The target was a Jacalin-type lectin domain-containing protein from Sistotremastrum.

Target sequence: MPEIHGTLFLDGKNLAGNFQLNPIKTFVFDGSIGTAIIKESIHTPAVLIYENENQLRGVHKFQAVFGHTQVTVTIDDGVKFSGKINKPFGPIITAHGEGRWATYHPAAQTTLTVQESDN

Starting nanobody, numbered sequentially along the chain: QVQLQESGGGLVQAGGSLRLSCAASGGTFSDYDRGWFRQAPGKEREFVAASSSSGSTTYYADSVRGRFTISRDNAKNTVYLEMNSLKPEDTAVYYCAAWRLVGGPFRGGGLRIFWGQGTQVTVSS

This is the structural model for those sequences.
Amino acid sequence: MPEIHGTLFLDGKNLAGNFQLNPIKTFVFDGSIGTAIIKESIHTPAVLIYENENQLRGVHKFQAVFGHTQVTVTIDDGVKFSGKINKPFGPIITAHGEGRWATYHPAAQTTLTVQESDN
Amino acid sequence: QVQLQESGGGLVQAGGSLRLSCAASGGTFSDYDRGWFRQAPGKEREFVAASSSSGSTTYYADSVRGRFTISRDNAKNTVYLEMNSLKPEDTAVYYCAAWRLVGGPFRGGGLRIFWGQGTQVTVSS
């Protein structure tokens, strides 16, 4: 199974992952869970596991499991990413949501000052 | 205002070497990915080489792997492309670029990218 190392983020209901395959290709998952679970933000190293790059696009439903030592996000096509958390107690929490993959790479432009892509 | 400026282009015979430089001004680029692209007449701009912001990863197009080496000097805010064993098909305008994700992973995220003006490399047979 291919792996990409990156970062898992949580802020309120917003859950995301940022996974750079190489300097010219980065996959970002931007999702939302149904209810806010944790008031603190999470920003932790994460590992993405997938079968092929075609999975890393489009809109998907997902499950997030907030365990004792890690958060695991499992997307509806079997893609998952997980990162460590330092939250020593509390019950295991399961949340559901929907998110979207975006792919970022340098655009081919002849002249520019500042450029950003729309999601 | 951020500016990227390439230098070191010119005319060289096949089998020769050139070293391109890309100096950046108007900002700090230590957390940007840096790289080189090229455009030959009548062709689309293509990727050549990149150095990750951490400096730990370099990445090359198949057509140049083993012949070109990218490096960066964050203290000088400069990225280099050392080109060896040059071929006529390497003839192109070479552009440097710097890019990173901005706006975080949530709403409004995007790719910020800056391009240089380009430097001509011509490889004669």

All structures and binding changes here were computed, not measured.

When isoleucine was introduced in place of Gly104 in the binder's CDR3, predicted binding improved. Glycine had made no steady contact, whereas isoleucine rested against the target's Phe9, and the binder's Arg107 gained a salt bridge to the target's Asp11. Covering an aromatic ring with a hydrophobic side chain probably outweighed the contacts that the binder's Trp99 and Leu111 gave up. This mutant became the parent sequence.

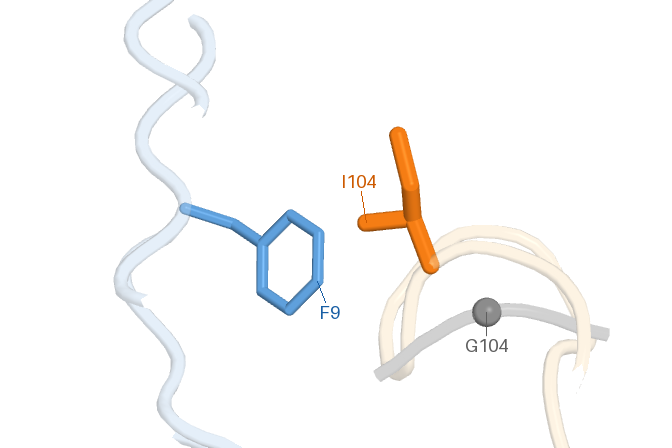
Isoleucine in place of Gly104 beside the target's Phe9, with the old side chain gray, the new one orange and target residues blue. In every panel, a dashed line is a polar contact in that particular model; the text follows the consensus of the predictions, so the two can differ.

With glycine in place of Asp33 in CDR1 and threonine in place of Gly110 in CDR3, predicted binding was far worse than the parent's. Asp33 had hydrogen-bonded to the target's Gln20 and touched Pro23, while Gly110 only grazed the target's Tyr104. The mutant could not be placed reliably on the target. A lost hydrogen bond or a crowded loop could be responsible, but the two changes could not be separated, and both were dropped.

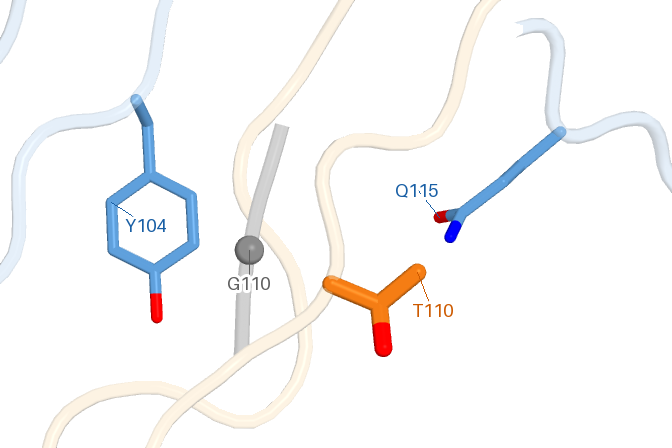
Threonine in place of Gly110, with the target's Tyr104 and Gln115.

Swapping in asparagine for Leu101 in CDR3 gave a much weaker predicted binder. Leucine had lain against the target's Asn18 and Tyr104. Asparagine formed a hydrogen bond to Asn18 but left the tyrosine, suggesting that one polar bond was a poor trade for nonpolar contact with the ring. Leucine stayed.

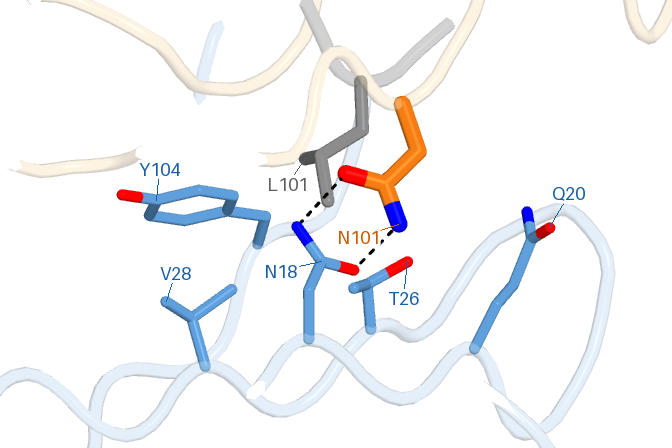
Asparagine in place of Leu101, with the target's Asn18, Thr26 and Tyr104.

The outcome of glycine in place of Pro105 in CDR3 was a predicted gain in binding. Proline had contacted the target's Phe9, Ala16 and Val28. With glycine the binder shifted, and the backbones of both Gly105 and Gly103 hydrogen-bonded to the target's Asn18. The binder's Ile104 also reached Thr7, although its Phe106 left the target's Phe9, Leu10 and Asp11. Proline restricts the backbone and has no amide hydrogen, so removing it may have let the loop settle more favorably. The change was carried forward.

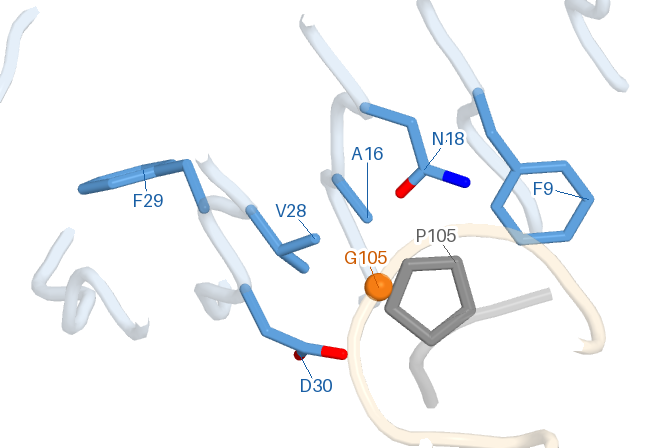
Glycine in place of Pro105, with the target's Phe9, Ala16, Asn18 and Val28.

When arginine went in place of Ile113 in CDR3, modelled binding weakened sharply. Arginine kept isoleucine's contact with the target's Pro106 and even added a hydrogen bond to its backbone. Further along the interface, however, the binder's Gly103 lost its bond to Asn18, and Ile104 lost the target's Thr7 and Gly17. The long, positive side chain may have unsettled the rest of the loop, and it was not kept.

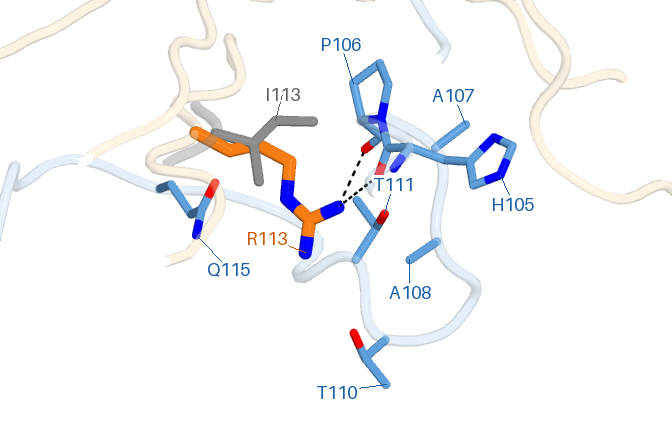
Arginine in place of Ile113, with the target's His105, Pro106 and Ala107.

Predicted binding for glycine in place of Tyr32 in CDR1 was worse than the parent's. Neither residue touched the target steadily, and small shifts elsewhere did not explain the loss. The tyrosine may have supported the binder's own loops, and it was retained.

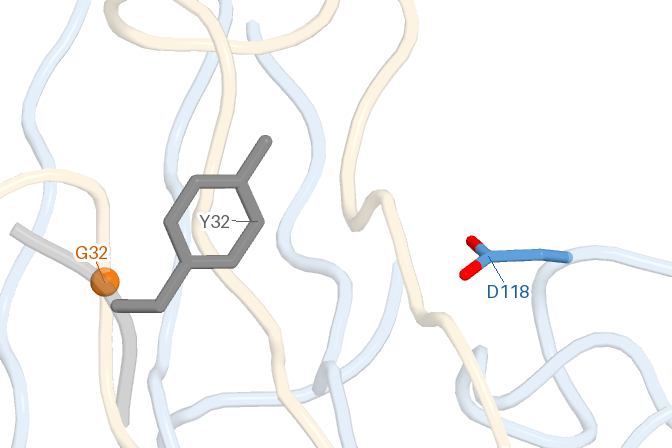
Glycine in place of Tyr32, with the target's Asp118.

Swapping in methionine for Leu101 and glutamate for Ile113, both in CDR3, produced a stronger predicted binder. Methionine kept the contact with the target's Tyr104 and touched Thr26 instead of Asn18, while glutamate lay against the target's Pro106 as isoleucine had. The binder's Arg107 traded its contacts with Asn14 for a salt bridge to Asp11, and its Leu111 and Trp115 picked up the target's His105 and Pro106, respectively. Unlike asparagine, methionine preserved a nonpolar side chain beside the tyrosine, but neither change could be credited alone. Both entered the parent sequence.

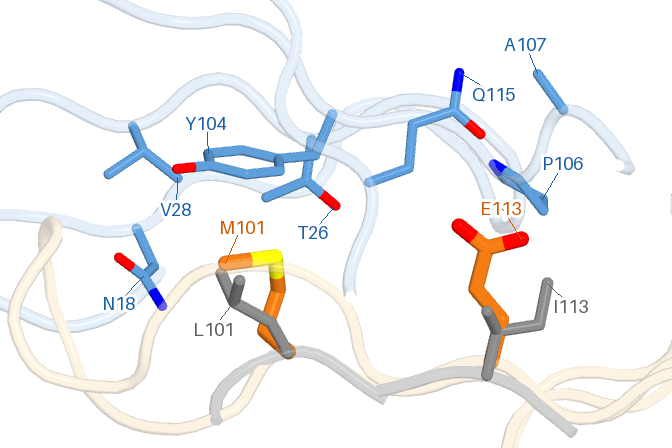
Methionine in place of Leu101 and glutamate in place of Ile113, with the target's Thr26, Tyr104 and Pro106.

The result of aspartate in place of Phe106 in CDR3 was a large predicted loss of binding. In the parent, the phenylalanine lay across the target's Val28, Asp30, Arg100 and Ala102, with a backbone hydrogen bond to Asp30. Aspartate merely brushed Asn14, the binder moved, and its Gly103 and Ile104 lost contacts too. A short acid probably could not cover this patch and may have been repelled by Asp30. The parent was unchanged.

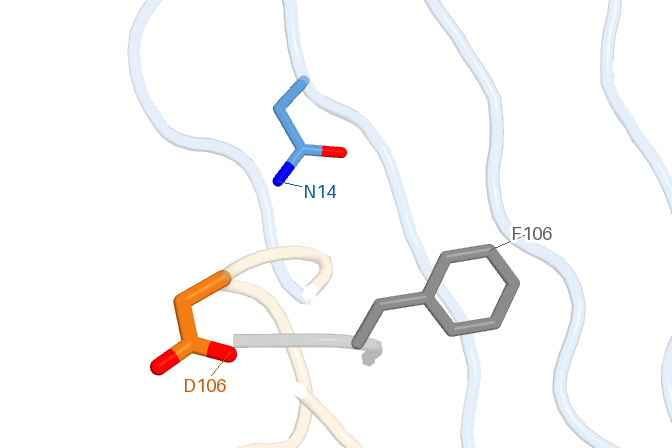
Aspartate in place of Phe106 near the target's Asn14, with the old binder laid onto the new pose.

When glycine in place of Ile104 and serine in place of Arg107 were introduced into CDR3, predicted binding fell steeply. Isoleucine had spanned the target's Thr7, Phe9, Ala16, Gly17, Asn18 and His43, and arginine had touched Phe9 while pairing with Asp11. Their replacements hardly reached the target, and both backbone bonds from the binder's glycines to Asn18 disappeared. The loss agreed with the earlier benefit of isoleucine, though it left the arginine's own share unknown. Neither change was kept.

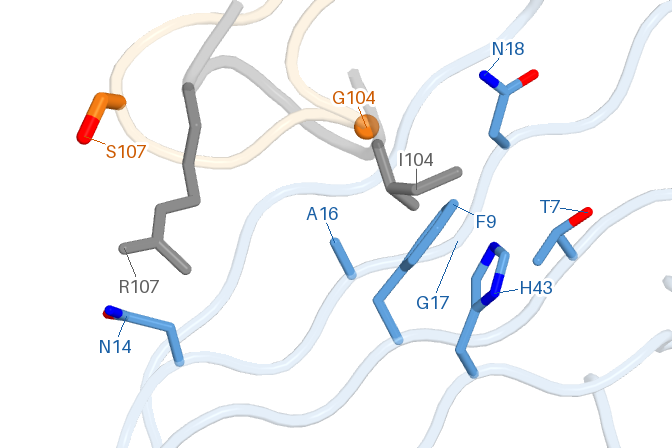
Glycine in place of Ile104 and serine in place of Arg107, with the target's Thr7, Phe9, Ala16 and Asn18.

For valine in place of Phe106, modelled binding was worse than the parent's. Valine held on to the target's Asp30, backbone hydrogen bond included, but did not reach Val28, Arg100 or Ala102. The binder's Arg107 also switched from the target's Asp11 to Asn14. The penalty was milder than with aspartate, suggesting that a nonpolar side chain helped but that the site also needed the ring's breadth. Phenylalanine stayed.

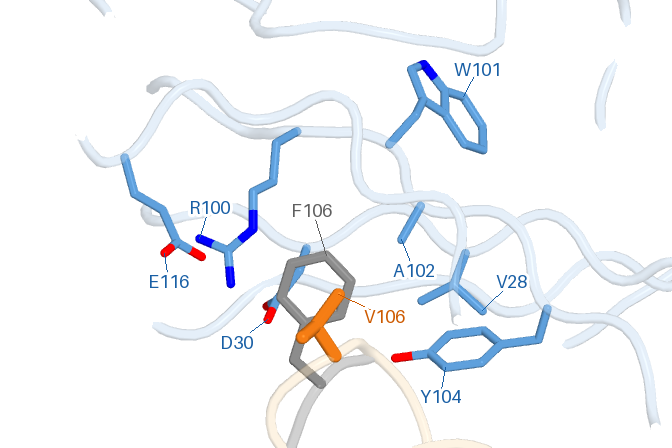
Valine in place of Phe106, with the target's Val28, Asp30, Arg100 and Ala102.

Swapping in arginine for Tyr59 in CDR2 and aspartate for Gly105 in CDR3 left a far weaker predicted binder. Tyrosine had hydrogen-bonded to the target's Asn22 and covered Pro23 and Ile24, while the glycine backbone had bonded to Asn18. No dependable binding pose emerged for the mutant. Either losing the ring or adding a charged side chain to the loop could have caused this, and both changes were discarded.

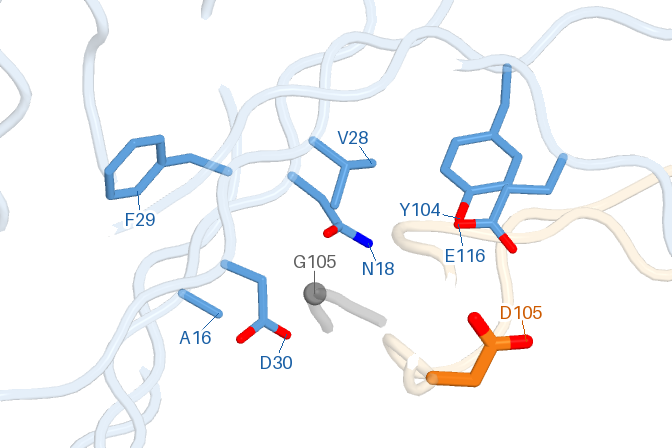
Aspartate in place of Gly105, laid onto the parent's pose, with the target's Asn18, Val28 and Asp30.

Lysine in place of Gly109 in CDR3 brought a large predicted loss of binding. Neither residue made steady contact with the target, but the salt bridge between the binder's Arg107 and the target's Asp11 disappeared. Glycine allows backbone angles that other residues resist, so the loop may have needed it for its shape. It was retained.

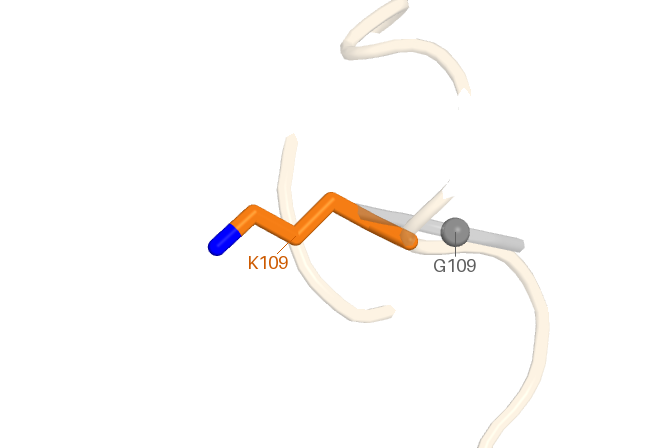
Lysine in place of Gly109, with no target residue close enough to be drawn.

When asparagine was put in place of Gly110, predicted binding was greatly weakened. Both residues only skimmed the target's Tyr104, yet the binder's Gly103 lost its bond to Asn18, and Ile104 came away from the target's Thr7 and Ala16. This again pointed to loop shape, and it fitted the poor result of the earlier mutant carrying threonine here. The parent kept its glycine.

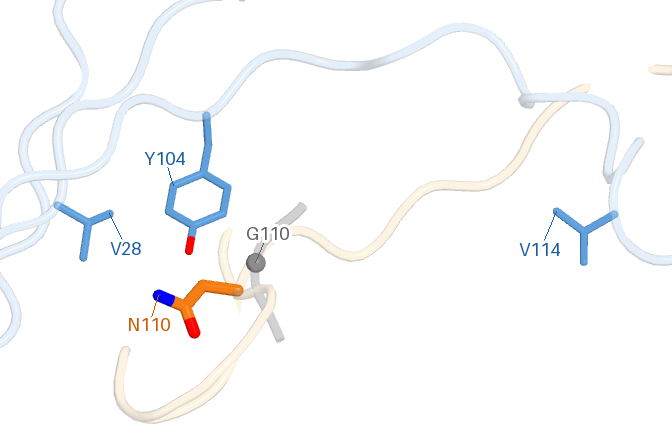
Asparagine in place of Gly110, with the target's Val28, Tyr104 and Val114.

Expected binding for lysine in place of Arg112 in CDR3 was about equal to the parent's. Neither side chain engaged the target steadily, and the only contact lost was between the binder's Trp115 and the target's Ala108. The position seemed to tolerate either positive residue, and the change was not adopted.

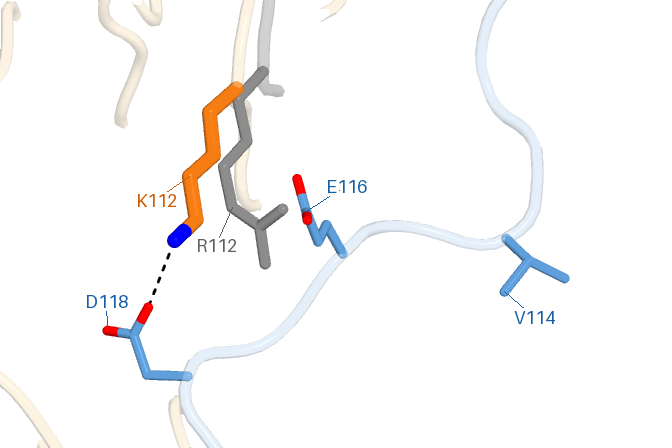
Lysine in place of Arg112, with the target's Val114, Glu116 and Asp118.

Swapping in valine for Leu111 in CDR3 made a much weaker predicted binder. Leucine had stretched along the target's Tyr104, His105 and Pro106, whereas valine reached only the tyrosine. The binder shifted, and although its Trp99 and Glu113 gained contacts with that tyrosine, Met101 lost the target's Thr26 and Arg107 lost its salt bridge. Valine was probably too short to hold this stretch in place, so leucine stayed.

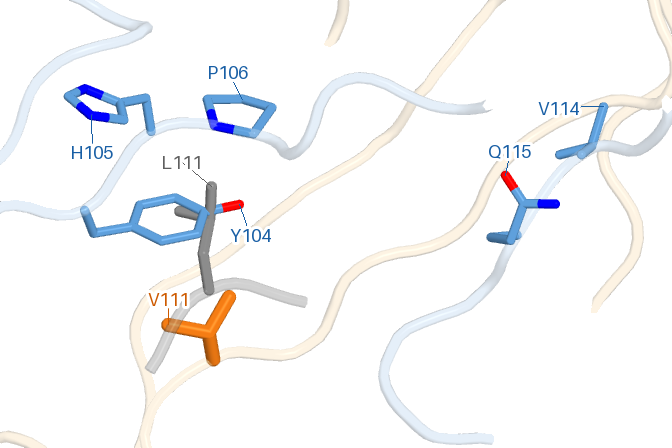
Valine in place of Leu111, with the target's Tyr104, His105 and Pro106.

The best design overall carried methionine in place of Leu101, isoleucine in place of Gly104, glycine in place of Pro105 and glutamate in place of Ile113. It was predicted to bind far better than the starting nanobody, with a confidently modelled interface.

Final sequence: QVQLQESGGGLVQAGGSLRLSCAASGGTFSDYDRGWFRQAPGKEREFVAASSSSGSTTYYADSVRGRFTISRDNAKNTVYLEMNSLKPEDTAVYYCAAWRMVGIGFRGGGLREFWGQGTQVTVSS

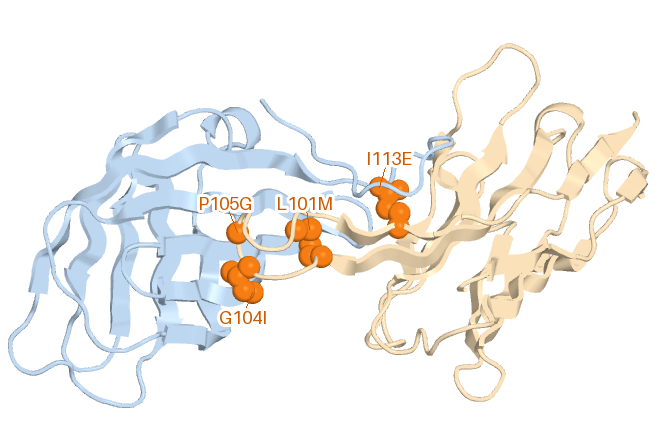
The whole final complex, with the target pale blue, the binder pale orange and the side chains that differ from the start as orange spheres.

Against this target, the predictions favored a CDR3 with sizeable nonpolar side chains: Ile104 over the target's Phe9 and its neighbors, Phe106 across Val28, Asp30, Arg100 and Ala102, and Met101 and Leu111 against the target's Tyr104. The backbones of the binder's Gly103 and Gly105 bonded to the target's Asn18, and Arg107 supplied a positive partner for Asp11. The binder's Tyr59 and Trp99 covered the target's Pro23 and Ile24, and Asp33 bonded to Gln20, though none of these was changed alone.

The predictions disfavored shorter side chains at binder positions 106 and 111, asparagine at 101, proline at 105, and arginine at 113, where isoleucine and glutamate were both accommodated. They also argued against replacing Tyr32, Gly109 or Gly110, which hardly touched the target but probably shaped the loops that did.